# Mutating a nanobody against a bacterial GyrI-like protein

The target, a bacterial GyrI-like domain-containing protein: MKYEWRKHEKEVYGMKQTPMVIEVPAQQFIMIDGISNPNHQAFSDQVSALFSLAYAIKMGYKNIQDYTVYPLEGIWRQTQDNEKLDKNLLEYTLMIRQPDFITQDMFFESLERVKRKSLILYTMSLS

The starting nanobody: DVQLVESGGGLVQPGGSLRLSCAASESIFRGSVMAWYRQGPGEQRELVAVITPDGTTWYADSVKGRFTISRDNAKNMVYLLMSNLRPEDTAVYYCNRNRLGPWGQGTQVTVSS

A model of the two together, with the target as the first chain:
Amino acid sequence: MKYEWRKHEKEVYGMKQTPMVIEVPAQQFIMIDGISNPNHQAFSDQVSALFSLAYAIKMGYKNIQDYTVYPLEGIWRQTQDNEKLDKNLLEYTLMIRQPDFITQDMFFESLERVKRKSLILYTMSLS
Amino acid sequence: DVQLVESGGGLVQPGGSLRLSCAASESIFRGSVMAWYRQGPGEQRELVAVITPDGTTWYADSVKGRFTISRDNAKNMVYLLMSNLRPEDTAVYYCNRNRLGPWGQGTQVTVSS
């Protein structure tokens, strides 16, 4: 049975017309950090790489439990240095949620497989 | 050897719509995360939208709410429905898997009043 976050987690990912408060349990994510204005080249490469890894993990372990790849999420923040140049720079973390059964070993195995295809040159983590 | 063919571009007025198509060979398309990119005059190629084989999508903020990416896995096709087009959407549009070369010729979209 395929786990589909659009259907099975409507309270978290659903679109409601009224504001609501929900409790979200702890989640884990594959992540890649970046810095700079969202320069189309580096940012584009990072988004592409993160989705490629997310799909590789799904395909590598769907025999345990199949699922729909989760959406991309991002956190943006301004640099907190006292230099004037840093006011024009954005720090960000791009992330794609992973189901709870994905372990560090599964993450590293999938990452290594993707690296052999030369698809990813960036440091990524599961946290 | 033709592996990617983009089509459906053209000249439109602001607020108009276009539907781009990408025909890909099975070797490129099968099991691949597919994406649309665009390159405006004097600009670097930028990622516009992503779609996984299982239907998860992502859109650049500049096009979110106006563009819709879709795929037909049986036909090895990727589409980009562009609505409410603006002059800044003028670019050559390319489809590709994960920025891996080679690129197709692209399809020109020109939005001009």
């Amino acid at each position: 049975m395929k786990y589909e976050w659009r259907k099975h987690e409507k309270e978290v990912y659903g679109m409601k017309q009224t504001p609501m408060v929900i409790e979200v349990p702890a989640q884990q994510f594959i992540m890649i950090d970046g810095i700079s204005n969202p320069n189309h080249q580096a940012f584009s490469d990072q988004v592409s790489a993160l989705f490629s890894l997310a799909y590789a993990i799904k395909m590598g372990y769907k025999n345990i439990q199949d699922y729909t790849v989760y959406p991309l999420e991002g956190i943006w923040r301004q640099t907190q240095d006292n230099e004037k140049l840093d006011k024009n720079l954005l720090e960000y973390t791009l992330m794609i949620r992973q189901p709870d059964f994905i372990t560090q070993d599964m993450f590293f195995e999938s990452l290594e497989r993707v690296k052999r295809k030369s698809l990813i040159l960036y440091t990524m983590s599961l946290s | 050897d033709v592996q990617l063919v983009e089509s459906g571009g053209g000249l439109v007025q602001p607020g108009g719509s276009l539907r781009l198509s990408c025909a890909a060979s099975e070797s490129i398309f099968r099991g691949s995360v597919m994406a649309w990119y665009r390159q405006g005059p004097g600009e670097q190629r930028e990622l516009v939208a992503v779609i996984t084989p299982d239907g998860t999508t992502w859109y650049a903020d500049s096009v979110k709410g106006r563009f819709t990416i879709s795929r037909d896995n049986a036909k090895n096709m990727v589409y980009l429905l562009m609505s409410n087009l603006r002059p800044e959407d003028t670019a050559v549009y390319y489809c590709n898997r994960n920025r891996l070369g080679p690129w197709g010729q692209g399809t020109q979209v020109t939005v001009s009043s």

The site is a mostly helical surface of the target. Phe43, Val47, Phe51 and Tyr55 form a hydrophobic patch, bordered by Ser44, Asp45, Ser48, Ser52 and Lys58. Nearby are Arg6 and a loop running from Tyr67 to Leu72. The nanobody meets this surface with its CDR loops and with framework residues Tyr37 and Leu47. Numbering is sequential along each chain, with no antibody scheme applied.

Every structure and effect here is computed, and nothing is measured in a lab. Each mutant is built on and compared with the template, meaning the best design so far. All mutations are in the nanobody.

## Glycine 31 to serine, proline 53 to threonine

Gly31 in CDR1 only grazes the target's Tyr55, while Pro53 in CDR2 packs against it. The predicted effect is strongly negative, and the mutant has no reliable pose. Threonine lacks proline's ring and backbone constraint, which may matter here, but the two mutations cannot be separated.

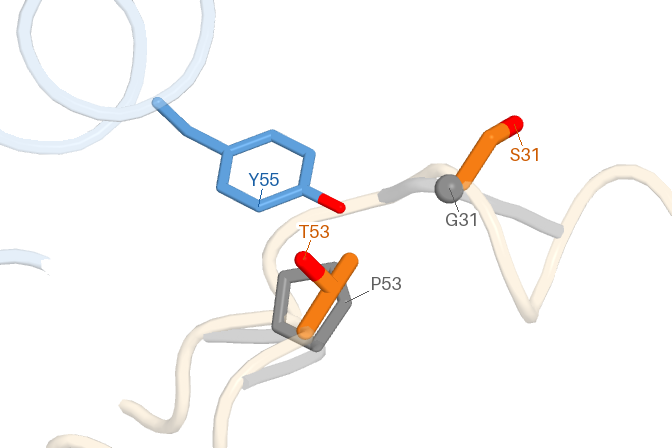
Ser31 and Thr53 overlaid on the template's pose near Tyr55, with old side chains gray, new ones orange and target residues blue. The close-ups each come from a single predicted structure, whose polar contacts are dashed; the text goes by what most predictions agree on, which may be fewer bonds.

## Tryptophan 58 to valine, arginine 99 to tyrosine

Trp58 in CDR2 lies against the target's Phe43, Val47, Phe51 and Leu72. Arg99 in CDR3 forms a salt bridge with the target's Asp45. Predicted affinity drops sharply, and no dependable complex emerges. Valine is probably too small to cover the patch that the indole ring spans, although the arginine's charge disappears too.

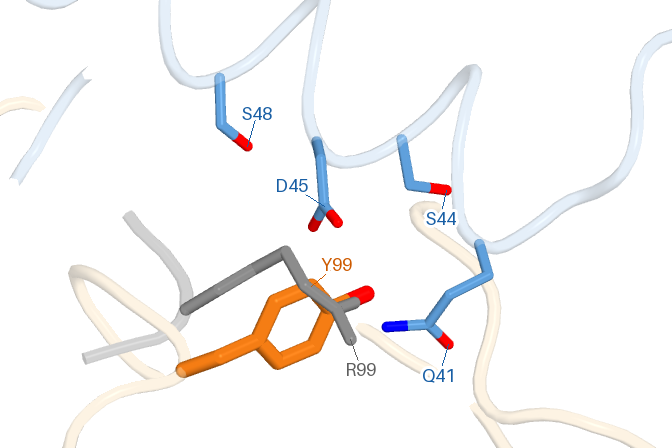
Tyr99 overlaid on the template's pose, with target Gln41, Ser44, Asp45 and Ser48.

## Aspartate 54 to valine, leucine 100 to methionine

Asp54 in CDR2 pairs with the target's Lys58, packs against Thr68 and Val69, and hydrogen bonds to the Val69 backbone. Leu100 in CDR3 makes no lasting contact. The predicted effect is very negative, leaving the binding mode uncertain. Position 54 is the likelier cause, since valine's side chain can form neither polar interaction.

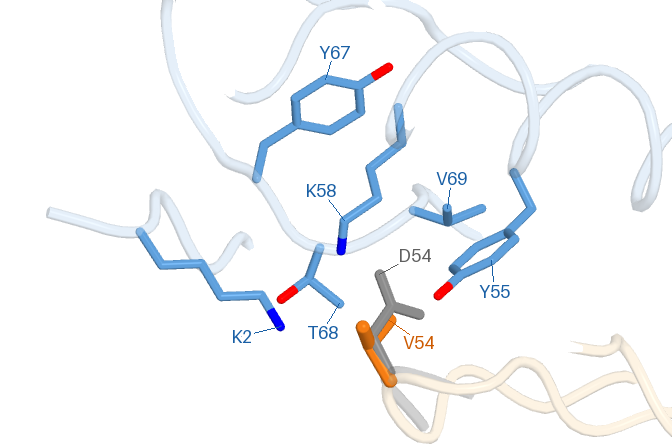
Val54 overlaid on the template's pose, near target Lys58, Thr68 and Val69.

## Valine 50 to threonine, aspartate 54 to serine

Val50 in CDR2 rests on the target's Phe51, and Asp54 holds Lys58 and the Val69 backbone. This pair brings a large decrease in predicted affinity, with no convincing pose. Serine is polar but short and uncharged, while threonine would put a hydroxyl beside an aromatic ring. Either could be costly.

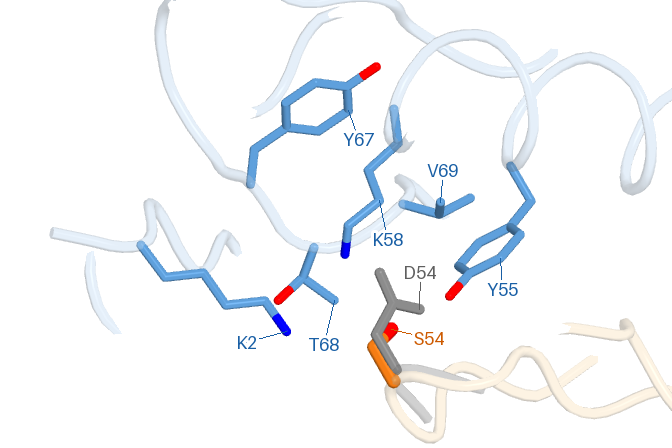
Ser54 overlaid on the template's pose, near target Lys58, Thr68 and Val69.

## Valine 50 to tyrosine, asparagine 98 to phenylalanine

Val50 touches the target's Phe51. Asn98 in CDR3 sits against the target's Ser48 and hydrogen bonds to Ser52. The predicted effect is strongly negative, and the nanobody cannot be placed with confidence. Large rings may not fit where smaller side chains already reach the helix.

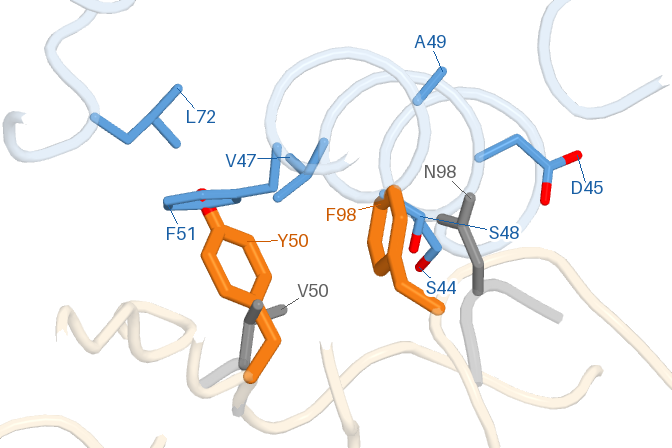
Tyr50 and Phe98 overlaid on the template's pose, with target Val47, Ser48 and Phe51.

## Valine 50 to leucine, tryptophan 58 to isoleucine

Both original residues contact the target's Phe51, and Trp58 also reaches Phe43, Val47 and Leu72. Predicted affinity falls steeply, without a trustworthy pose. Both replacements are hydrophobic, so shape probably matters as well: a longer side chain at 50 does not appear to make up for losing the broad, flat ring at 58.

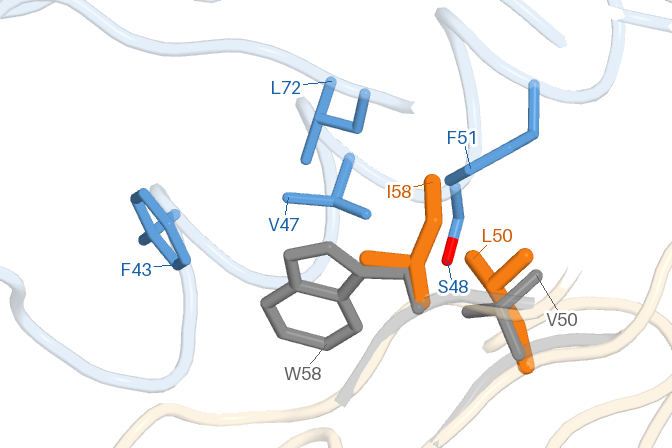
Leu50 and Ile58 overlaid on the template's pose, with target Phe43, Val47, Phe51 and Leu72.

## Asparagine 98 to valine

Asn98 packs on the target's Ser48 and hydrogen bonds to Ser52. The predicted effect is about neutral, so the template stays.

Val98 keeps the Ser48 packing but gives up the hydrogen bond. The nanobody's Arg99 gains contact with the target's Ser48 and Ala49, while framework Tyr37 loses its hydrogen bond to Ser48. These gains and losses may roughly cancel.

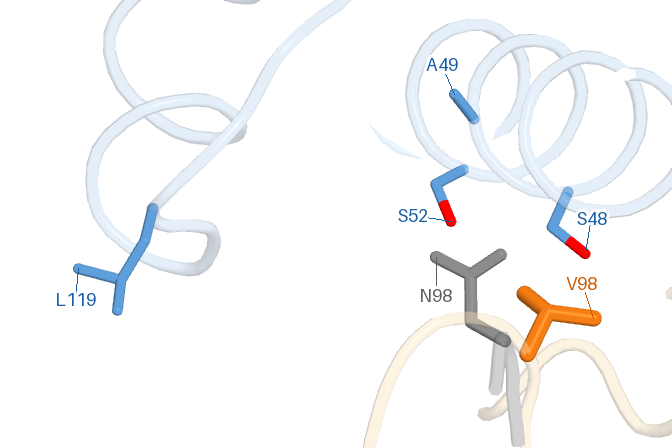
Val98 with target Ser48, Ala49 and Ser52.

## Aspartate 54 to tyrosine

Asp54 links the nanobody to the target's Lys58 and Val69 backbone. Predicted affinity decreases greatly, and the pose becomes unreliable. This time position 54 alone is responsible. Together with the valine and serine mutants, it suggests that this spot needs a compact, negatively charged side chain.

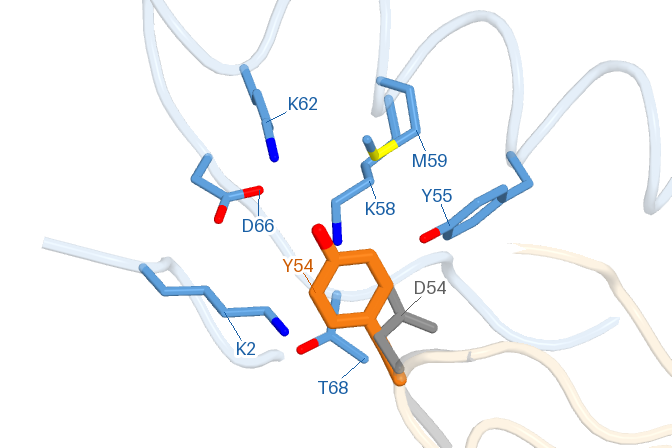
Tyr54 overlaid on the template's pose, near target Tyr55, Lys58 and Thr68.

## Glycine 55 to proline

Gly55 in CDR2 hydrogen bonds through its backbone to the target's Arg6. The predicted effect is strongly positive, and this mutant becomes the template.

Pro55 keeps that bond, and neighboring Asp54 gains a salt bridge with the target's Lys2. The proline side chain adds no contact of its own. Replacing a very flexible glycine plausibly steadies the loop and helps position the aspartate between the lysines.

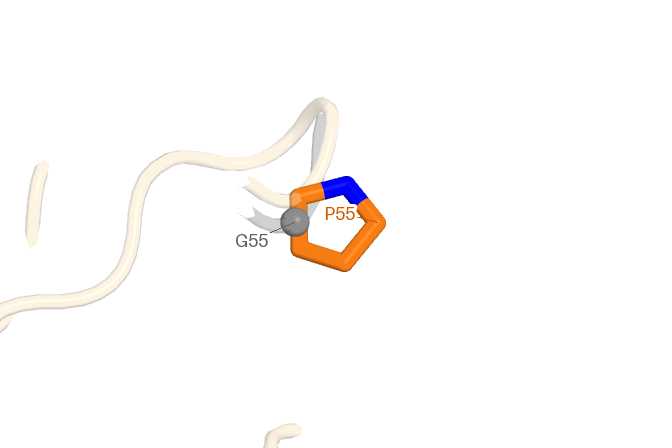
The glycine 55 to proline mutation, with no target residue close enough to draw.

## Proline 53 to isoleucine

Pro53 packs against the target's Tyr55. With this single mutation, predicted affinity drops heavily and no credible pose remains. Isoleucine is hydrophobic too, so the proline probably contributes through its compact ring or the loop shape it imposes. That would also fit the earlier threonine mutant.

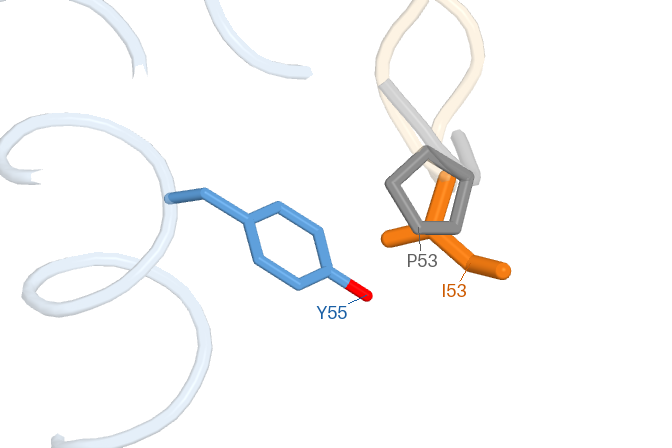
Ile53 overlaid on the template's pose beside target Tyr55.

## Threonine 57 to tyrosine, tryptophan 58 to methionine

Thr57 in CDR2 just brushes the target's Arg6, while Trp58 covers the hydrophobic patch around Phe51. The predicted effect is severely negative, with the complex poorly defined. Flexible methionine may be no better than valine or isoleucine at replacing the indole, though the added tyrosine could share the blame.

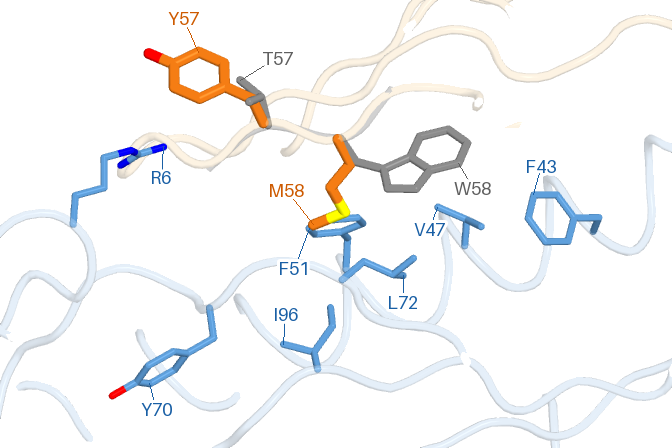
Tyr57 and Met58 overlaid on the template's pose, with target Arg6, Phe43, Phe51 and Leu72.

## Aspartate 54 to histidine, arginine 99 to methionine

Asp54 now pairs with the target's Lys2 and Lys58, and Arg99 with its Asp45. Predicted affinity is much lower, and no pose is well supported. Both charges are removed at once, but the earlier results make the missing carboxylate at 54 the stronger suspect.

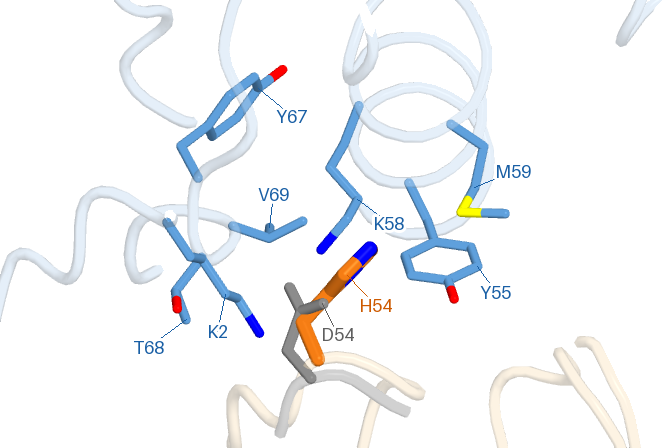
His54 overlaid on the template's pose, near target Lys2, Lys58 and Val69.

## Glycine 31 to serine, asparagine 98 to valine

Gly31 lightly touches the target's Tyr55, and Asn98 hydrogen bonds to its Ser52. Predicted affinity increases, and both mutations join Pro55 in the template.

Ser31 still only grazes Tyr55, and Val98 packs against Ser48. The nanobody's Arg99 swaps its salt bridge and packing with Asp45 for a hydrogen bond to that residue's backbone and contact with Ala49. Val98 alone was neutral in the earlier template, so the gain could come from Ser31, the pair, or the presence of Pro55.

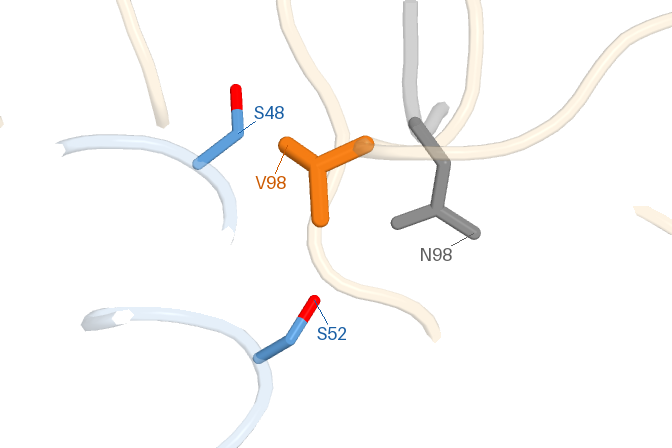
Val98 with target Ser48 and Ser52.

## Threonine 56 to serine, arginine 99 to glycine

Thr56 in CDR2 packs on the target's Val69 and hydrogen bonds to its backbone. Arg99 bonds to the target's Asp45 backbone and lies against Ser48, Ala49 and Ile120. The predicted effect is strongly negative.

Ser56 preserves both interactions with Val69, whereas Gly99 merely skims the target's Lys117. Glycine may loosen CDR3, or threonine's methyl group may help shape CDR2. The contacts do not settle which.

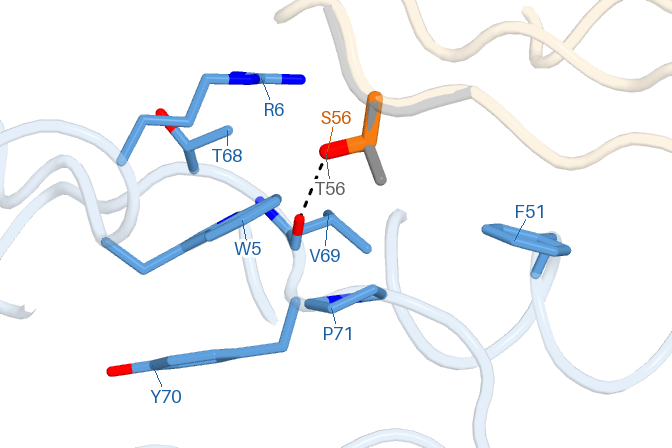
Ser56 with target Arg6, Thr68, Val69 and Tyr70.

## Threonine 52 to glutamine, threonine 56 to serine

Thr52 in CDR2 packs against the target's Phe51, and Thr56 engages Val69. Here predicted affinity decreases sharply, and the binding mode is unresolved. The longer glutamine may crowd Phe51. Ser56 also appears in the previous mutant, which casts suspicion on it without isolating it.

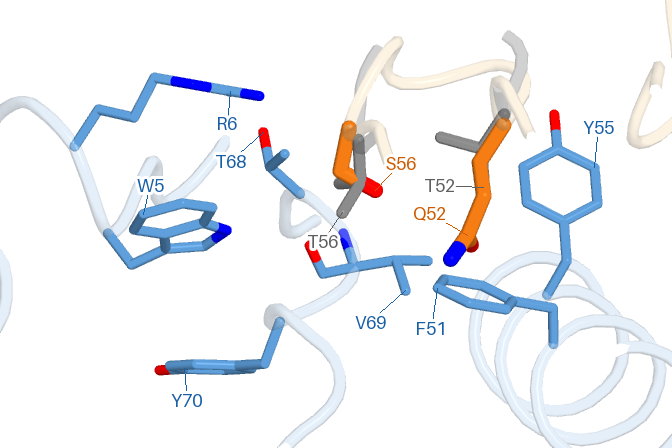
Gln52 and Ser56 overlaid on the template's pose, with target Phe51, Tyr55 and Val69.

## Proline 55 to tyrosine, arginine 99 to histidine

Pro55 makes the backbone hydrogen bond to the target's Arg6, and Arg99 reaches Asp45, Ser48, Ala49 and Ile120. Predicted affinity is essentially unchanged, and the template is kept.

Tyr55 of the nanobody retains the Arg6 bond, while His99 only brushes Asp45, Ser48 and Ala49. Unless the mutations offset each other, the arginine's contacts look dispensable, and losing glycine at 55 may matter more than gaining proline specifically.

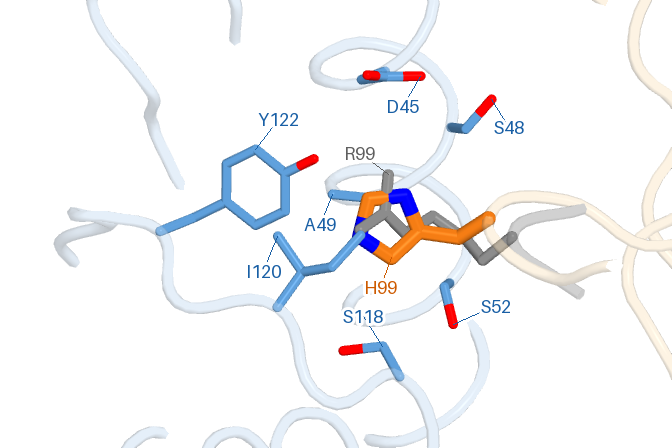
His99 with target Asp45, Ser48 and Ala49.

## Arginine 99 to glutamine, leucine 100 to glycine

Arg99 lies across the target's Asp45, Ser48, Ala49 and Ile120, while Leu100 has no stable contact. The predicted effect is positive, and both mutations enter the template.

Gln99 only grazes the target's Ser52, and Gly100 makes no steady contact, so the contacts do not explain the gain. CDR3 may settle more easily with less bulk, but neither mutation can be credited alone.

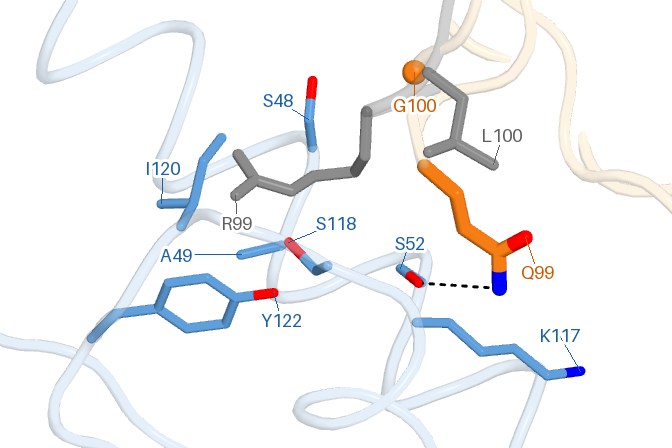
Gln99 and Gly100 with target Ser48, Ala49 and Ser52.

## Proline 53 to tryptophan, aspartate 54 to glutamine

Pro53 rests on the target's Tyr55, and Asp54 engages Lys2, Lys58, Thr68 and the Val69 backbone. The predicted effect is very negative, with no dependable pose. Both positions have already proved sensitive on their own, and this mutant removes the proline ring and the negative charge together.

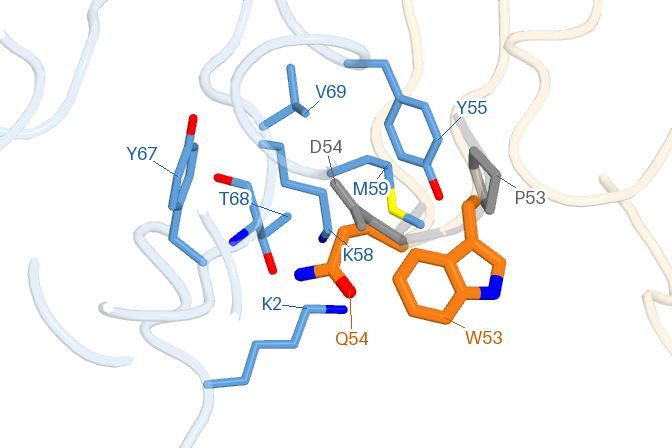
Trp53 and Gln54 overlaid on the template's pose, with target Lys2, Tyr55, Lys58 and Val69.

## The resulting design

The best design carries Ser31, Pro55, Val98, Gln99 and Gly100. Its predicted affinity is far higher than that of the starting nanobody, and its modelled interface is confident.

Its sequence: DVQLVESGGGLVQPGGSLRLSCAASESIFRSSVMAWYRQGPGEQRELVAVITPDPTTWYADSVKGRFTISRDNAKNMVYLLMSNLRPEDTAVYYCNRVQGGPWGQGTQVTVSS

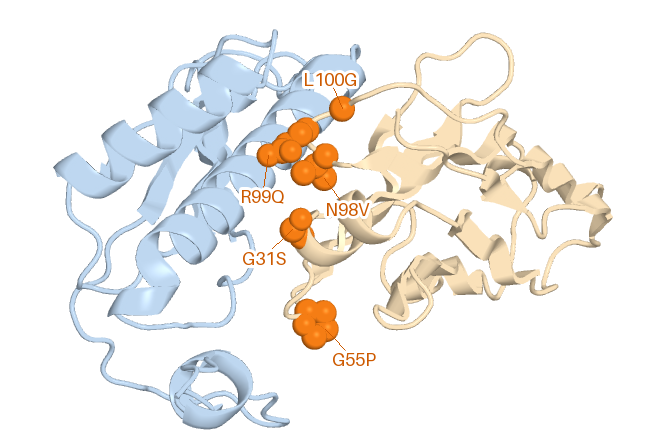
The final complex, with the target pale blue, the nanobody pale orange and the side chains that differ from the start as orange spheres.

## What this target wants

The predictions favor an interface carried by CDR2. The clearest preferences are aspartate at 54, facing the target's Lys2, Lys58 and Val69 backbone, and proline at 53, against its Tyr55. They also favor a broad aromatic, Trp58, over the target's Phe43, Val47, Phe51 and Leu72, compact Val50 and Thr52 against Phe51, and Thr56 at Val69. Those four preferences rest only on paired mutations.

At nanobody position 55, proline is strongly favored over glycine, and tyrosine appears tolerated. In CDR3, small hydrophobic Val98 suits the target's Ser48 and Ser52, and position 99 needs no salt bridge. Val33, Tyr37 and Leu47 of the nanobody contact the target's Tyr55, Ser48 and Ser44 respectively, but remain untested.

The predictions argue against removing the charge at 54, replacing Pro53, or trading Trp58 for an aliphatic side chain. With less certainty, they also disfavor extra bulk at 50 or 52 and serine at 56.